Interface replacements in a minibinder against an (S)-ureidoglycine aminohydrolase cupin domain-containing protein

Target sequence: MPLERIRLDDDSSFTAPTPVGAPLGQPVAHACTAGHRNVPDGKGSTGVWECSPGQFRRQVMEAEYSYIVSGEGSFTPDDGETIEFRAGDALYFTANTQGTWTIRQAVRKTYLILG

Starting binder sequence: ESKEEKYMKKMEKLLEDPEILDLVKEMNMQPDGPVYALWYLQELIGVPPLRISLKDAKELKEEIENAKSKDELKKIVLKFARIVFEENNQ

Here is the predicted structure of the unmutated complex.
């Protein structure tokens, strides 16, 4: 497989924003992706995710390593303490993590989903 | 009329809107897209988010990706909406 470059700052490559699945109050966050692709051999996927401000429930299905390109917020696992994050942070989620996102400034992250 | 029948009727009515079906397909393009899509539909009919298993989420994502018509997409979503409801209402 040839090397692929993923541009993290290419605003023109994002899908149309769609509302998050389980919003909590207002504003309702909207999310979109850029460059989503399966890795070769079917062992995962990668891309860029962007989400506007809002609070919402999330079930992170597969294990995920993400780097926060811009923005800030927090994630509160159902069974753990709130983790604050900002641009420059990385997040690691184990498979089937449930919790609540709170996005205060629009977040862009690049992700590697394992499995 | 059972709780399941009421839920399925509301879901089927919602999925008559081709714009809703377009939205489901768009949401499926995101990581965890099936969770987003089902939870969004459940929110629209007044049902709290129902947990989906990893196996069902993977199957739903693949089936949505491979759907060749809006009629096929509607059938796929209804199938998984029932599965998730039954798994969460024991």
């Amino acid at each position: 497989m040839p090397l692929e470059r993923i541009r993290l700052d290419d605003d023109s490559s994002f899908t149309a924003p769609t509302p998050v699945g389980a919003p909590l109050g207002q504003p309702v966050a909207h999310a979109c992706t850029a460059g989503h692709r399966n890795v070769p051999d079917g062992k995962g996927s990668t891309g860029v995710w962007e989400c506007s401000p809002g609070q919402f429930r999330r079930q992170v299905m597969e294990a995920e390593y993400s780097y926060i390109v811009s923005g800030e917020g927090s994630f509160t696992p159902d069974d753990g303490e709130t983790i604050e994050f900002r641009a420059g942070d990385a997040l690691y989620f184990t498979a089937n993590t449930q919790g609540t996102w709170t996005i205060r400034q629009a977040v862009r992250k690049t992700y590697l989903i394992l499995g | 009329e059972s709780k399941e029948e009421k839920y399925m009727k509301k879901m089927e009515k919602l999925l008559e809107d081709p714009e809703i079906l377009d939205l489901v397909k768009e949401m499926n393009m995101q990581p965890d897209g099936p969770v987003y899509a089902l939870w969004y539909l459940q929110e629209l009919i007044g049902v709290p988010p129902l947990r989906i298993s990893l196996k069902d989420a993977k199957e739903l994502k693949e089936e949505i990706e491979n759907a060749k018509s809006k009629d096929e997409l509607k059938k796929i979503v209804l199938k998984f909406a029932r599965i998730v409801f039954e798994e969460n209402n024991q």

The site on this cupin protein combined a loop running from Thr18 to Pro23, a strand surface including Ala31, Thr33 and Trp49, and the stretch from Arg57 to Glu62, where Met61 lay among polar side chains. The 90-residue binder covered it with helices 2, 3 and 4 and their connecting loops. All structures and outcomes described here were computed rather than measured, and real binding may differ.

1. The variant modeled was E43Y/I52V, and it appeared to enhance binding greatly over the starting design. In binder helix 3, Glu43 had only grazed target Gly21 and Pro23, whereas Tyr43 packed against Pro23. Val52, in a loop, kept the backbone hydrogen bond to target Gln59 but lost isoleucine's contact with Met61. An aromatic ring against proline plausibly helped, although neither replacement was isolated. This variant became the current lead.

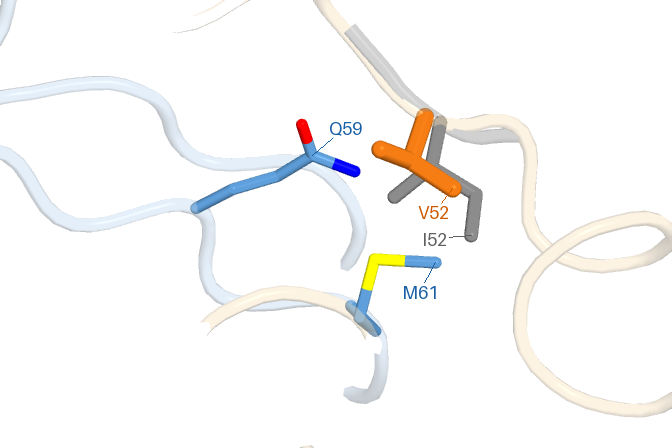
I52V beside target Gln59 and Met61, with the old side chain gray, the new one orange and target residues blue. Here and below, any dashes link polar atoms that lie close in one sampled model; only those that persist from model to model count as bonds in the text.

2. After Y36D/K70Y, the binder was expected to bind much as before, and the current lead was retained. Asp36 in helix 3 still touched target Gly21 but lacked tyrosine's hydrogen bonds to Arg58 and the Gln59 backbone. Binder Asp32 gained a salt bridge to target Arg58, perhaps compensating. Position 70, in helix 5, made no lasting target contact in either form.

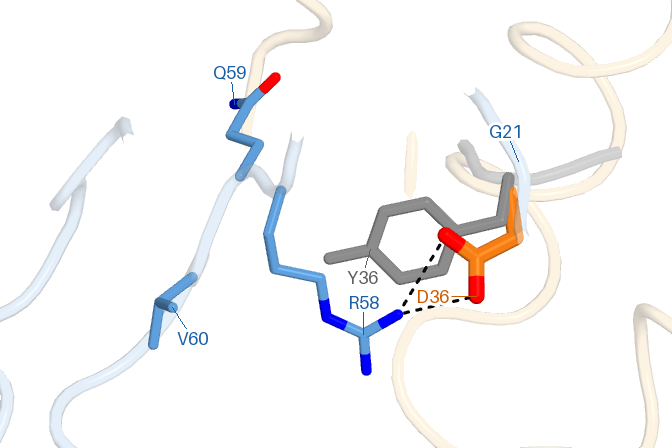
Y36D with target Gly21, Arg58 and Gln59.

3. The predicted outcome of W39Y/P49M for engagement of the target was essentially no change, so neither replacement was kept. Trp39 in helix 3 had spanned target Gly21, Ala22 and Arg57 through Gln59; Tyr39 reached only Gly21 and Gln59, hydrogen-bonding to the latter. Met49 extended its loop's contacts from target Ala22 and Arg57 to Arg58 and Gln59, possibly covering surface that the smaller ring had vacated.

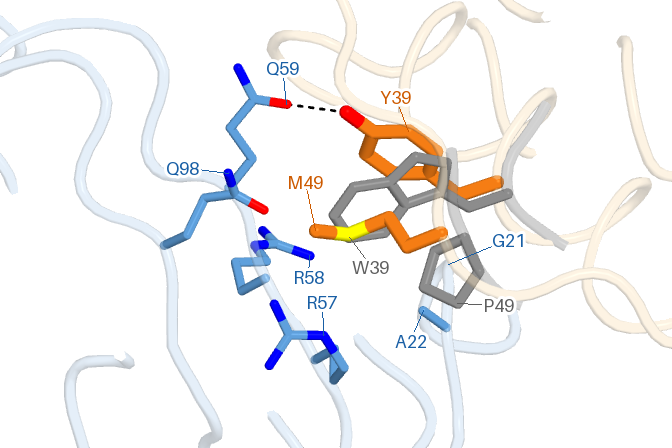
W39Y/P49M with target Gly21, Ala22 and Arg57 through Gln59.

4. When W39Y/K58R was evaluated, the result was a far looser predicted binder than the current lead, which stood. Tyr39 again hydrogen-bonded to target Gln59 and lost Arg57 and Arg58. The new arginine in binder helix 4 formed a salt bridge with target Glu62, which lysine had scarcely reached. Comparison with variant 3 suggested either that Met49 had cushioned the loss of tryptophan or that K58R was itself costly.

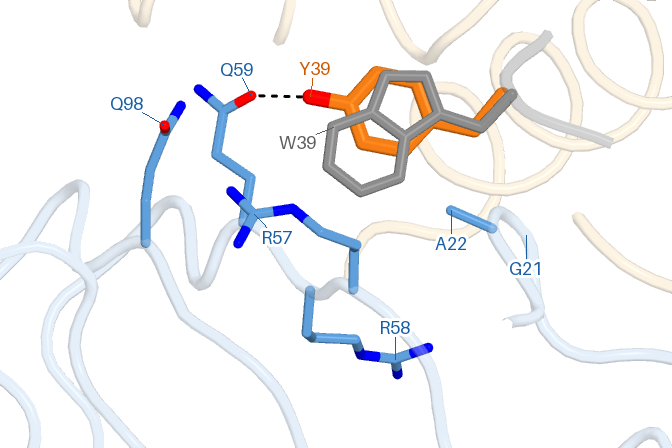
W39Y with target Ala22, Arg57, Arg58 and Gln59.

5. For S53I/L54N, the computed consequence was that binding held, leaving the current lead in place. Binder loop position 53 only brushed target Met61 before and after. In helix 4, Asn54 preserved contact with Met61 and exchanged leucine's packing against target Glu62 for a hydrogen bond, apparently an even trade.

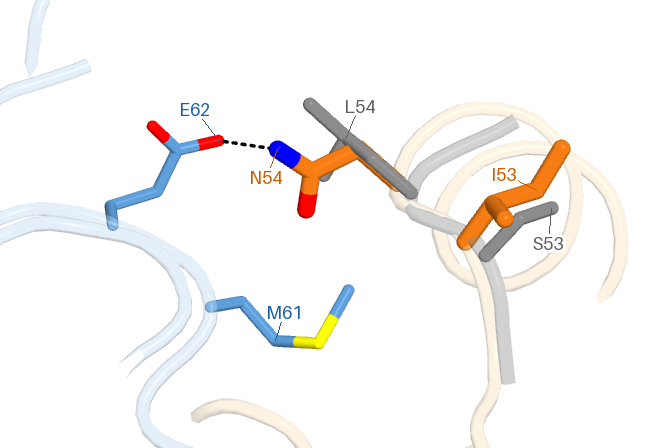
S53I/L54N with target Met61 and Glu62.

6. Modeled in this case was Y36Q/L54I, which appeared to enhance binding. Like tyrosine, Gln36 hydrogen-bonded to target Arg58, but it engaged the backbone of Gly21 instead of Gln59. Its amide, both donor and acceptor, seemed suited to linking these segments. Ile54 retained target Met61 and exchanged Glu62 for Asn96, while binder Pro31 gained packing against target Trp49 and a backbone hydrogen bond to Arg58. Both replacements entered the current lead, their separate contributions unresolved.

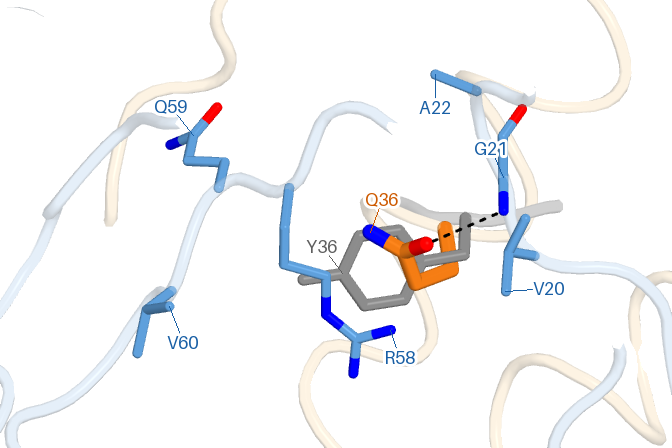
Y36Q with target Gly21, Arg58 and Gln59.

7. After V35L/A57G, the binder was predicted to bind more loosely, and the variant was set aside. Leu35 in helix 3 met target Gln59 and Met61 just as valine had, but Gly57 in helix 4 lacked the methyl group that had rested on Met61. Binder Asp32 also lost its salt bridge to target Arg58 and its hydrogen bond to the Met61 backbone, so the penalty may have been partly indirect.

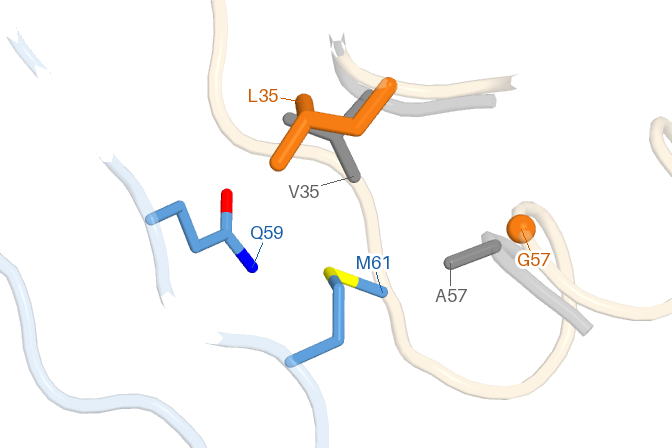
V35L/A57G with target Gln59 and Met61.

8. The expected outcome of M29L/Q36H was a loss of binding, and the current lead stayed. Position 29 in helix 2 remained at the fringe of the interface. The binder's new histidine kept the hydrogen bond to target Arg58 but lost glutamine's contacts with Gly21, suggesting that the rigid ring could not serve both partners. Binder Pro31 also lost its contacts with target Trp49 and Arg58.

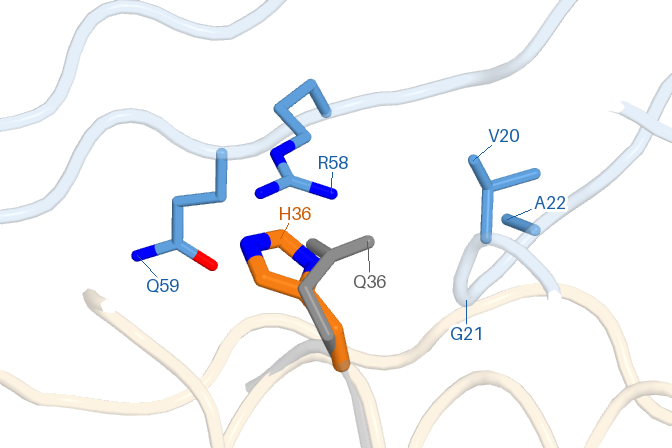
Q36H with target Gly21 and Arg58.

9. Evaluation of R51Y/V52I gave a binder predicted to be about as tight as the current lead, which it did not displace. In the binder loop, Arg51 had lain against target Gln98; Tyr51 instead packed against Gln59 and Asn96 and hydrogen-bonded to Asn96. Ile52 maintained the bond to target Gln59, as was reasonable for an interaction made through the backbone.

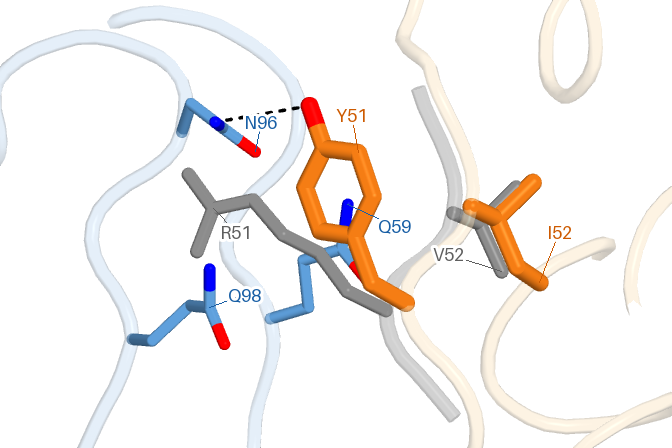
R51Y/V52I with target Gln59, Asn96 and Gln98.

10. With R51G/I54E, predicted binding worsened, and the pair was dropped. Gly51 gave up the contact with target Gln98, and Glu54 hardly reached Met61, where isoleucine had packed against both Met61 and Asn96. Binder Lys58 lost its salt bridge to target Glu62. A carboxylate probably suited this hydrophobic patch and its acidic neighbor poorly, though glycine may also have loosened the loop.

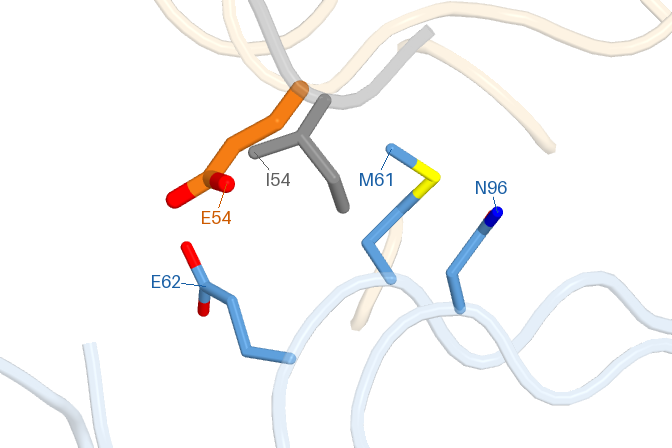
I54E with target Met61, Glu62 and Asn96.

11. The modeled pair Q30Y/I54V appeared to impair binding severely and was not retained. Tyr30, in a binder loop, kept glutamine's hydrogen bonds to target Thr18 and the Ala31 backbone and added contacts with Cys32, Thr33 and Trp49. However, binder Pro31 lost target Thr33, Trp49 and Arg58, as though displaced by the bulky ring. The shorter Val54 kept target Met61 but lost Asn96, which may have contributed.

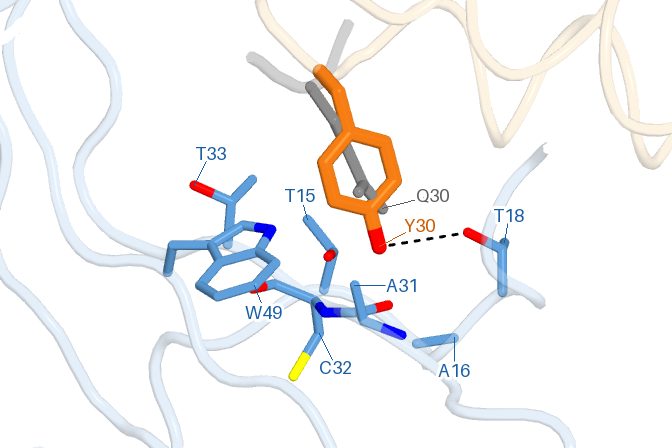
Q30Y with target Thr18, Ala31, Cys32, Thr33 and Trp49.

12. After E26L/R51T, the binder was predicted to bind about as before, and the current lead was unchanged. Leu26 in helix 2 lay against target Thr18 as glutamate had, while Thr51 replaced packing against target Gln98 with a hydrogen bond. Neither binder position seemed to require its charge.

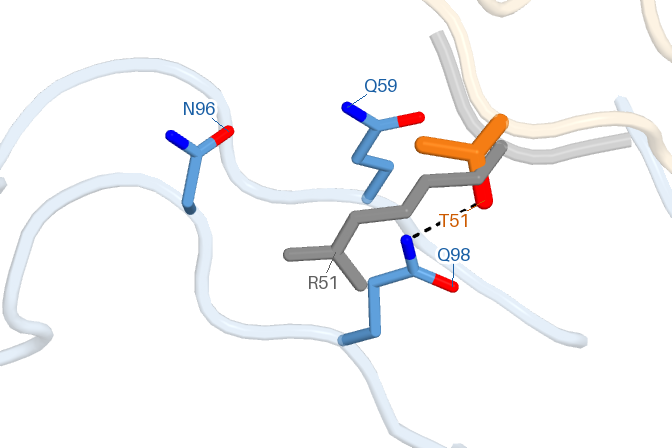
R51T with target Gln59, Asn96 and Gln98.

13. The computed outcome of D32F/Y40L was a loss of engagement, so the variant went no further. At loop position 32, phenylalanine packed against target Val60, Met61 and Ile113 but could not reproduce aspartate's salt bridge to Arg58 or hydrogen bond to the Met61 backbone. Leu40 in helix 3 preserved tyrosine's contacts with target Pro19 and Gly21. The lost polar interactions were thus the likelier cause, though not an isolated one.

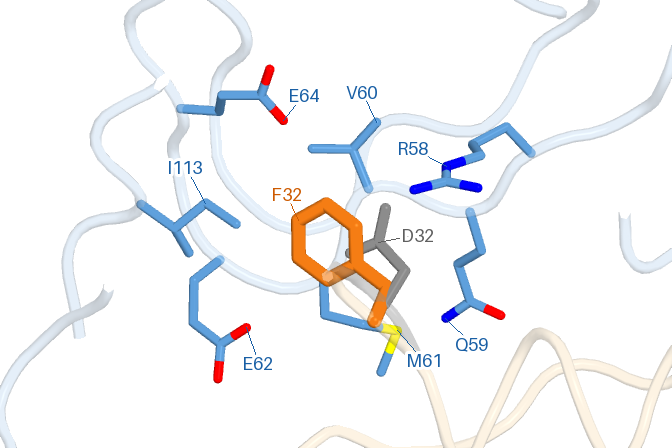
D32F with target Arg58, Val60, Met61 and Ile113.

14. When Q30I/Y43L was evaluated, the resulting binder was predicted to be far looser than the current lead, which remained. Ile30 touched target Cys32 and Thr33 but had no amide to hydrogen-bond with Thr18 and the Ala31 backbone. Leu43 still met target Pro23, although without an aromatic face. Either deficit could have mattered, as could the loss of binder Asp32's bond to the target Met61 backbone.

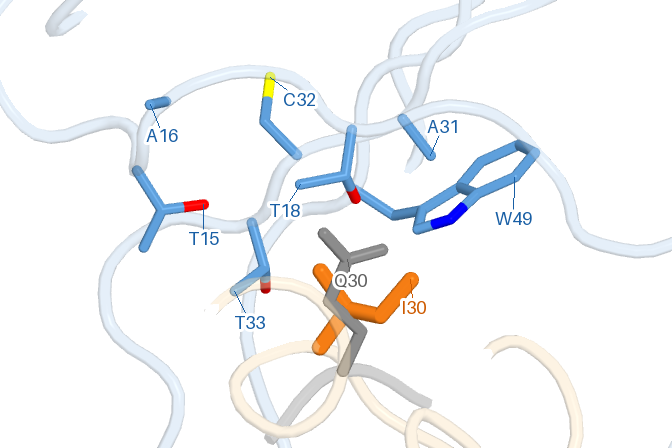
Q30I with target Thr18, Ala31, Cys32 and Thr33.

15. For W39V/Y40L, the modeled consequence was that binding worsened sharply, and both replacements were discarded. Val39 retained target Gly21 and Ala22 but fell short of Arg57 through Gln59. Leu40 kept its backbone bond to target Gly21 while losing Pro19, and binder Gln36 lost its hydrogen bond to target Arg58. Without these rings, helix 3 probably could no longer fill the site.

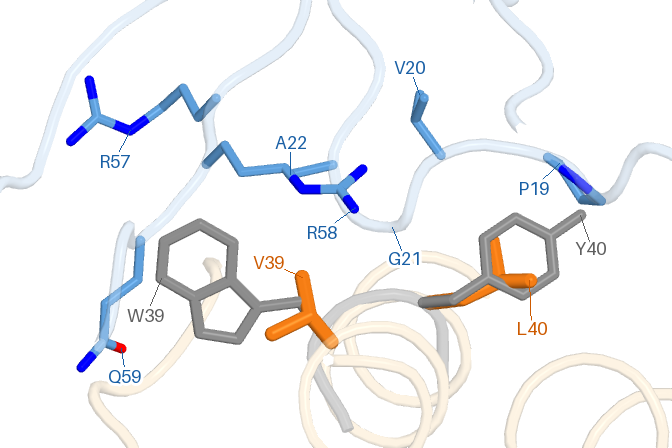
W39V/Y40L with target Pro19, Gly21 and Arg57 through Gln59.

16. Modeled here was L23H/Q36M, which appeared to impair binding and was not carried forward. In helix 2, His23 only skimmed target Thr18 and Pro19, against which leucine had packed. Met36 still lay against target Gly21 and Arg58 but hydrogen-bonded to neither. Poorer packing and the missing amide were both credible causes.

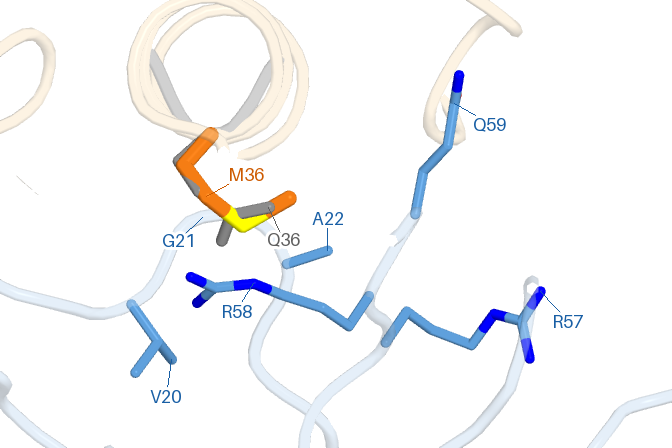
Q36M with target Gly21 and Arg58.

17. After M29Q/Y40S, the binder was expected to bind more loosely, so the current lead was kept. Binder position 29 still made only glancing contact with target His36. Ser40 preserved the backbone hydrogen bond to target Gly21 but lost Pro19, as did binder Leu23. This suggested that the backbone bond needed support from a large side chain covering the proline.

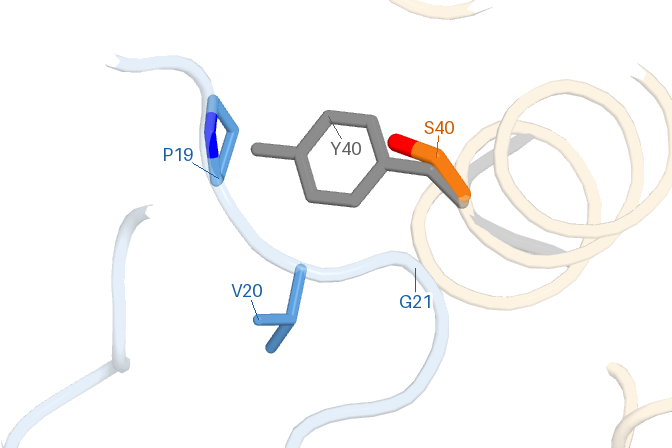
Y40S with target Pro19, Val20 and Gly21.

18. The predicted outcome of Y43I/V52A was a loss of binding, and the pair was not adopted. Ile43 contacted target Ala22 instead of Pro23, while Ala52 kept the backbone bond to target Gln59. Farther away, binder Pro31 lost target Thr33, Trp49 and Arg58. Uncovering Pro23 was a plausible cost, but the local contacts did not explain that distant change.

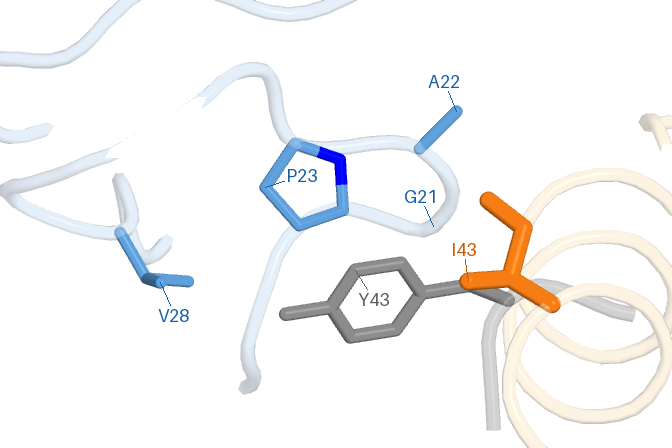
Y43I with target Ala22 and Pro23.

The best design overall was variant 6, carrying Y36Q/E43Y/I52V/L54I. Its interface was modeled with confidence, and it was predicted to bind far better than the starting design.

Final binder sequence: ESKEEKYMKKMEKLLEDPEILDLVKEMNMQPDGPVQALWYLQYLIGVPPLRVSIKDAKELKEEIENAKSKDELKKIVLKFARIVFEENNQ

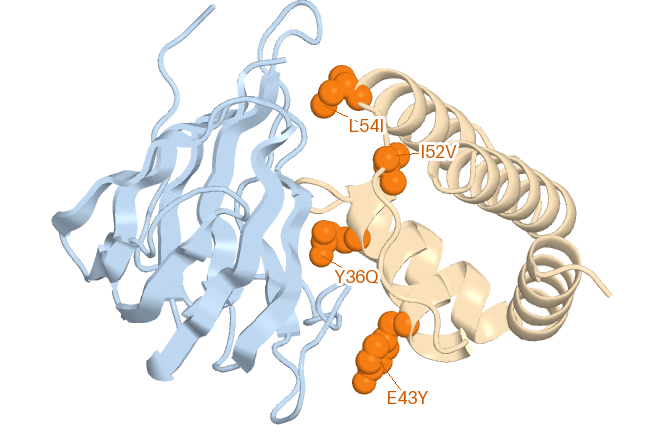
The final complex, with the target pale blue, the binder pale orange and side chains differing from the start as orange spheres.

Because replacements came in pairs, preferences at single positions remained inferences. The predictions favored a binder whose helix 3 presented large aromatic side chains: Trp39 reaching from target Gly21 and Ala22 to Arg57 through Gln59, Tyr40 covering target Pro19, and Tyr43 covering target Pro23. Beside these they favored well-placed polar groups, with binder Gln30 bonding to target Thr18 and Ala31, binder Asp32 pairing with target Arg58, and binder Gln36 linking that arginine to the Gly21 backbone. Nonpolar packing completed the interface, with binder Leu23 on the target's Thr18 and Pro19, binder Pro31 on the strand surface, and binder Val35, Ile54 and Ala57 around target Met61.

Binder positions 26, 51 and 53 accepted quite different side chains, and position 52, which bonded through its backbone, accepted valine or isoleucine. The predictions disfavored variants that shrank the helix 3 aromatics without compensation, put hydrophobic or ring-bearing residues in place of Gln30, Asp32 or Gln36, introduced glycine at 51 or 57, or placed an acid at 54. Added contacts were not in themselves a predicted benefit, particularly where they displaced existing ones.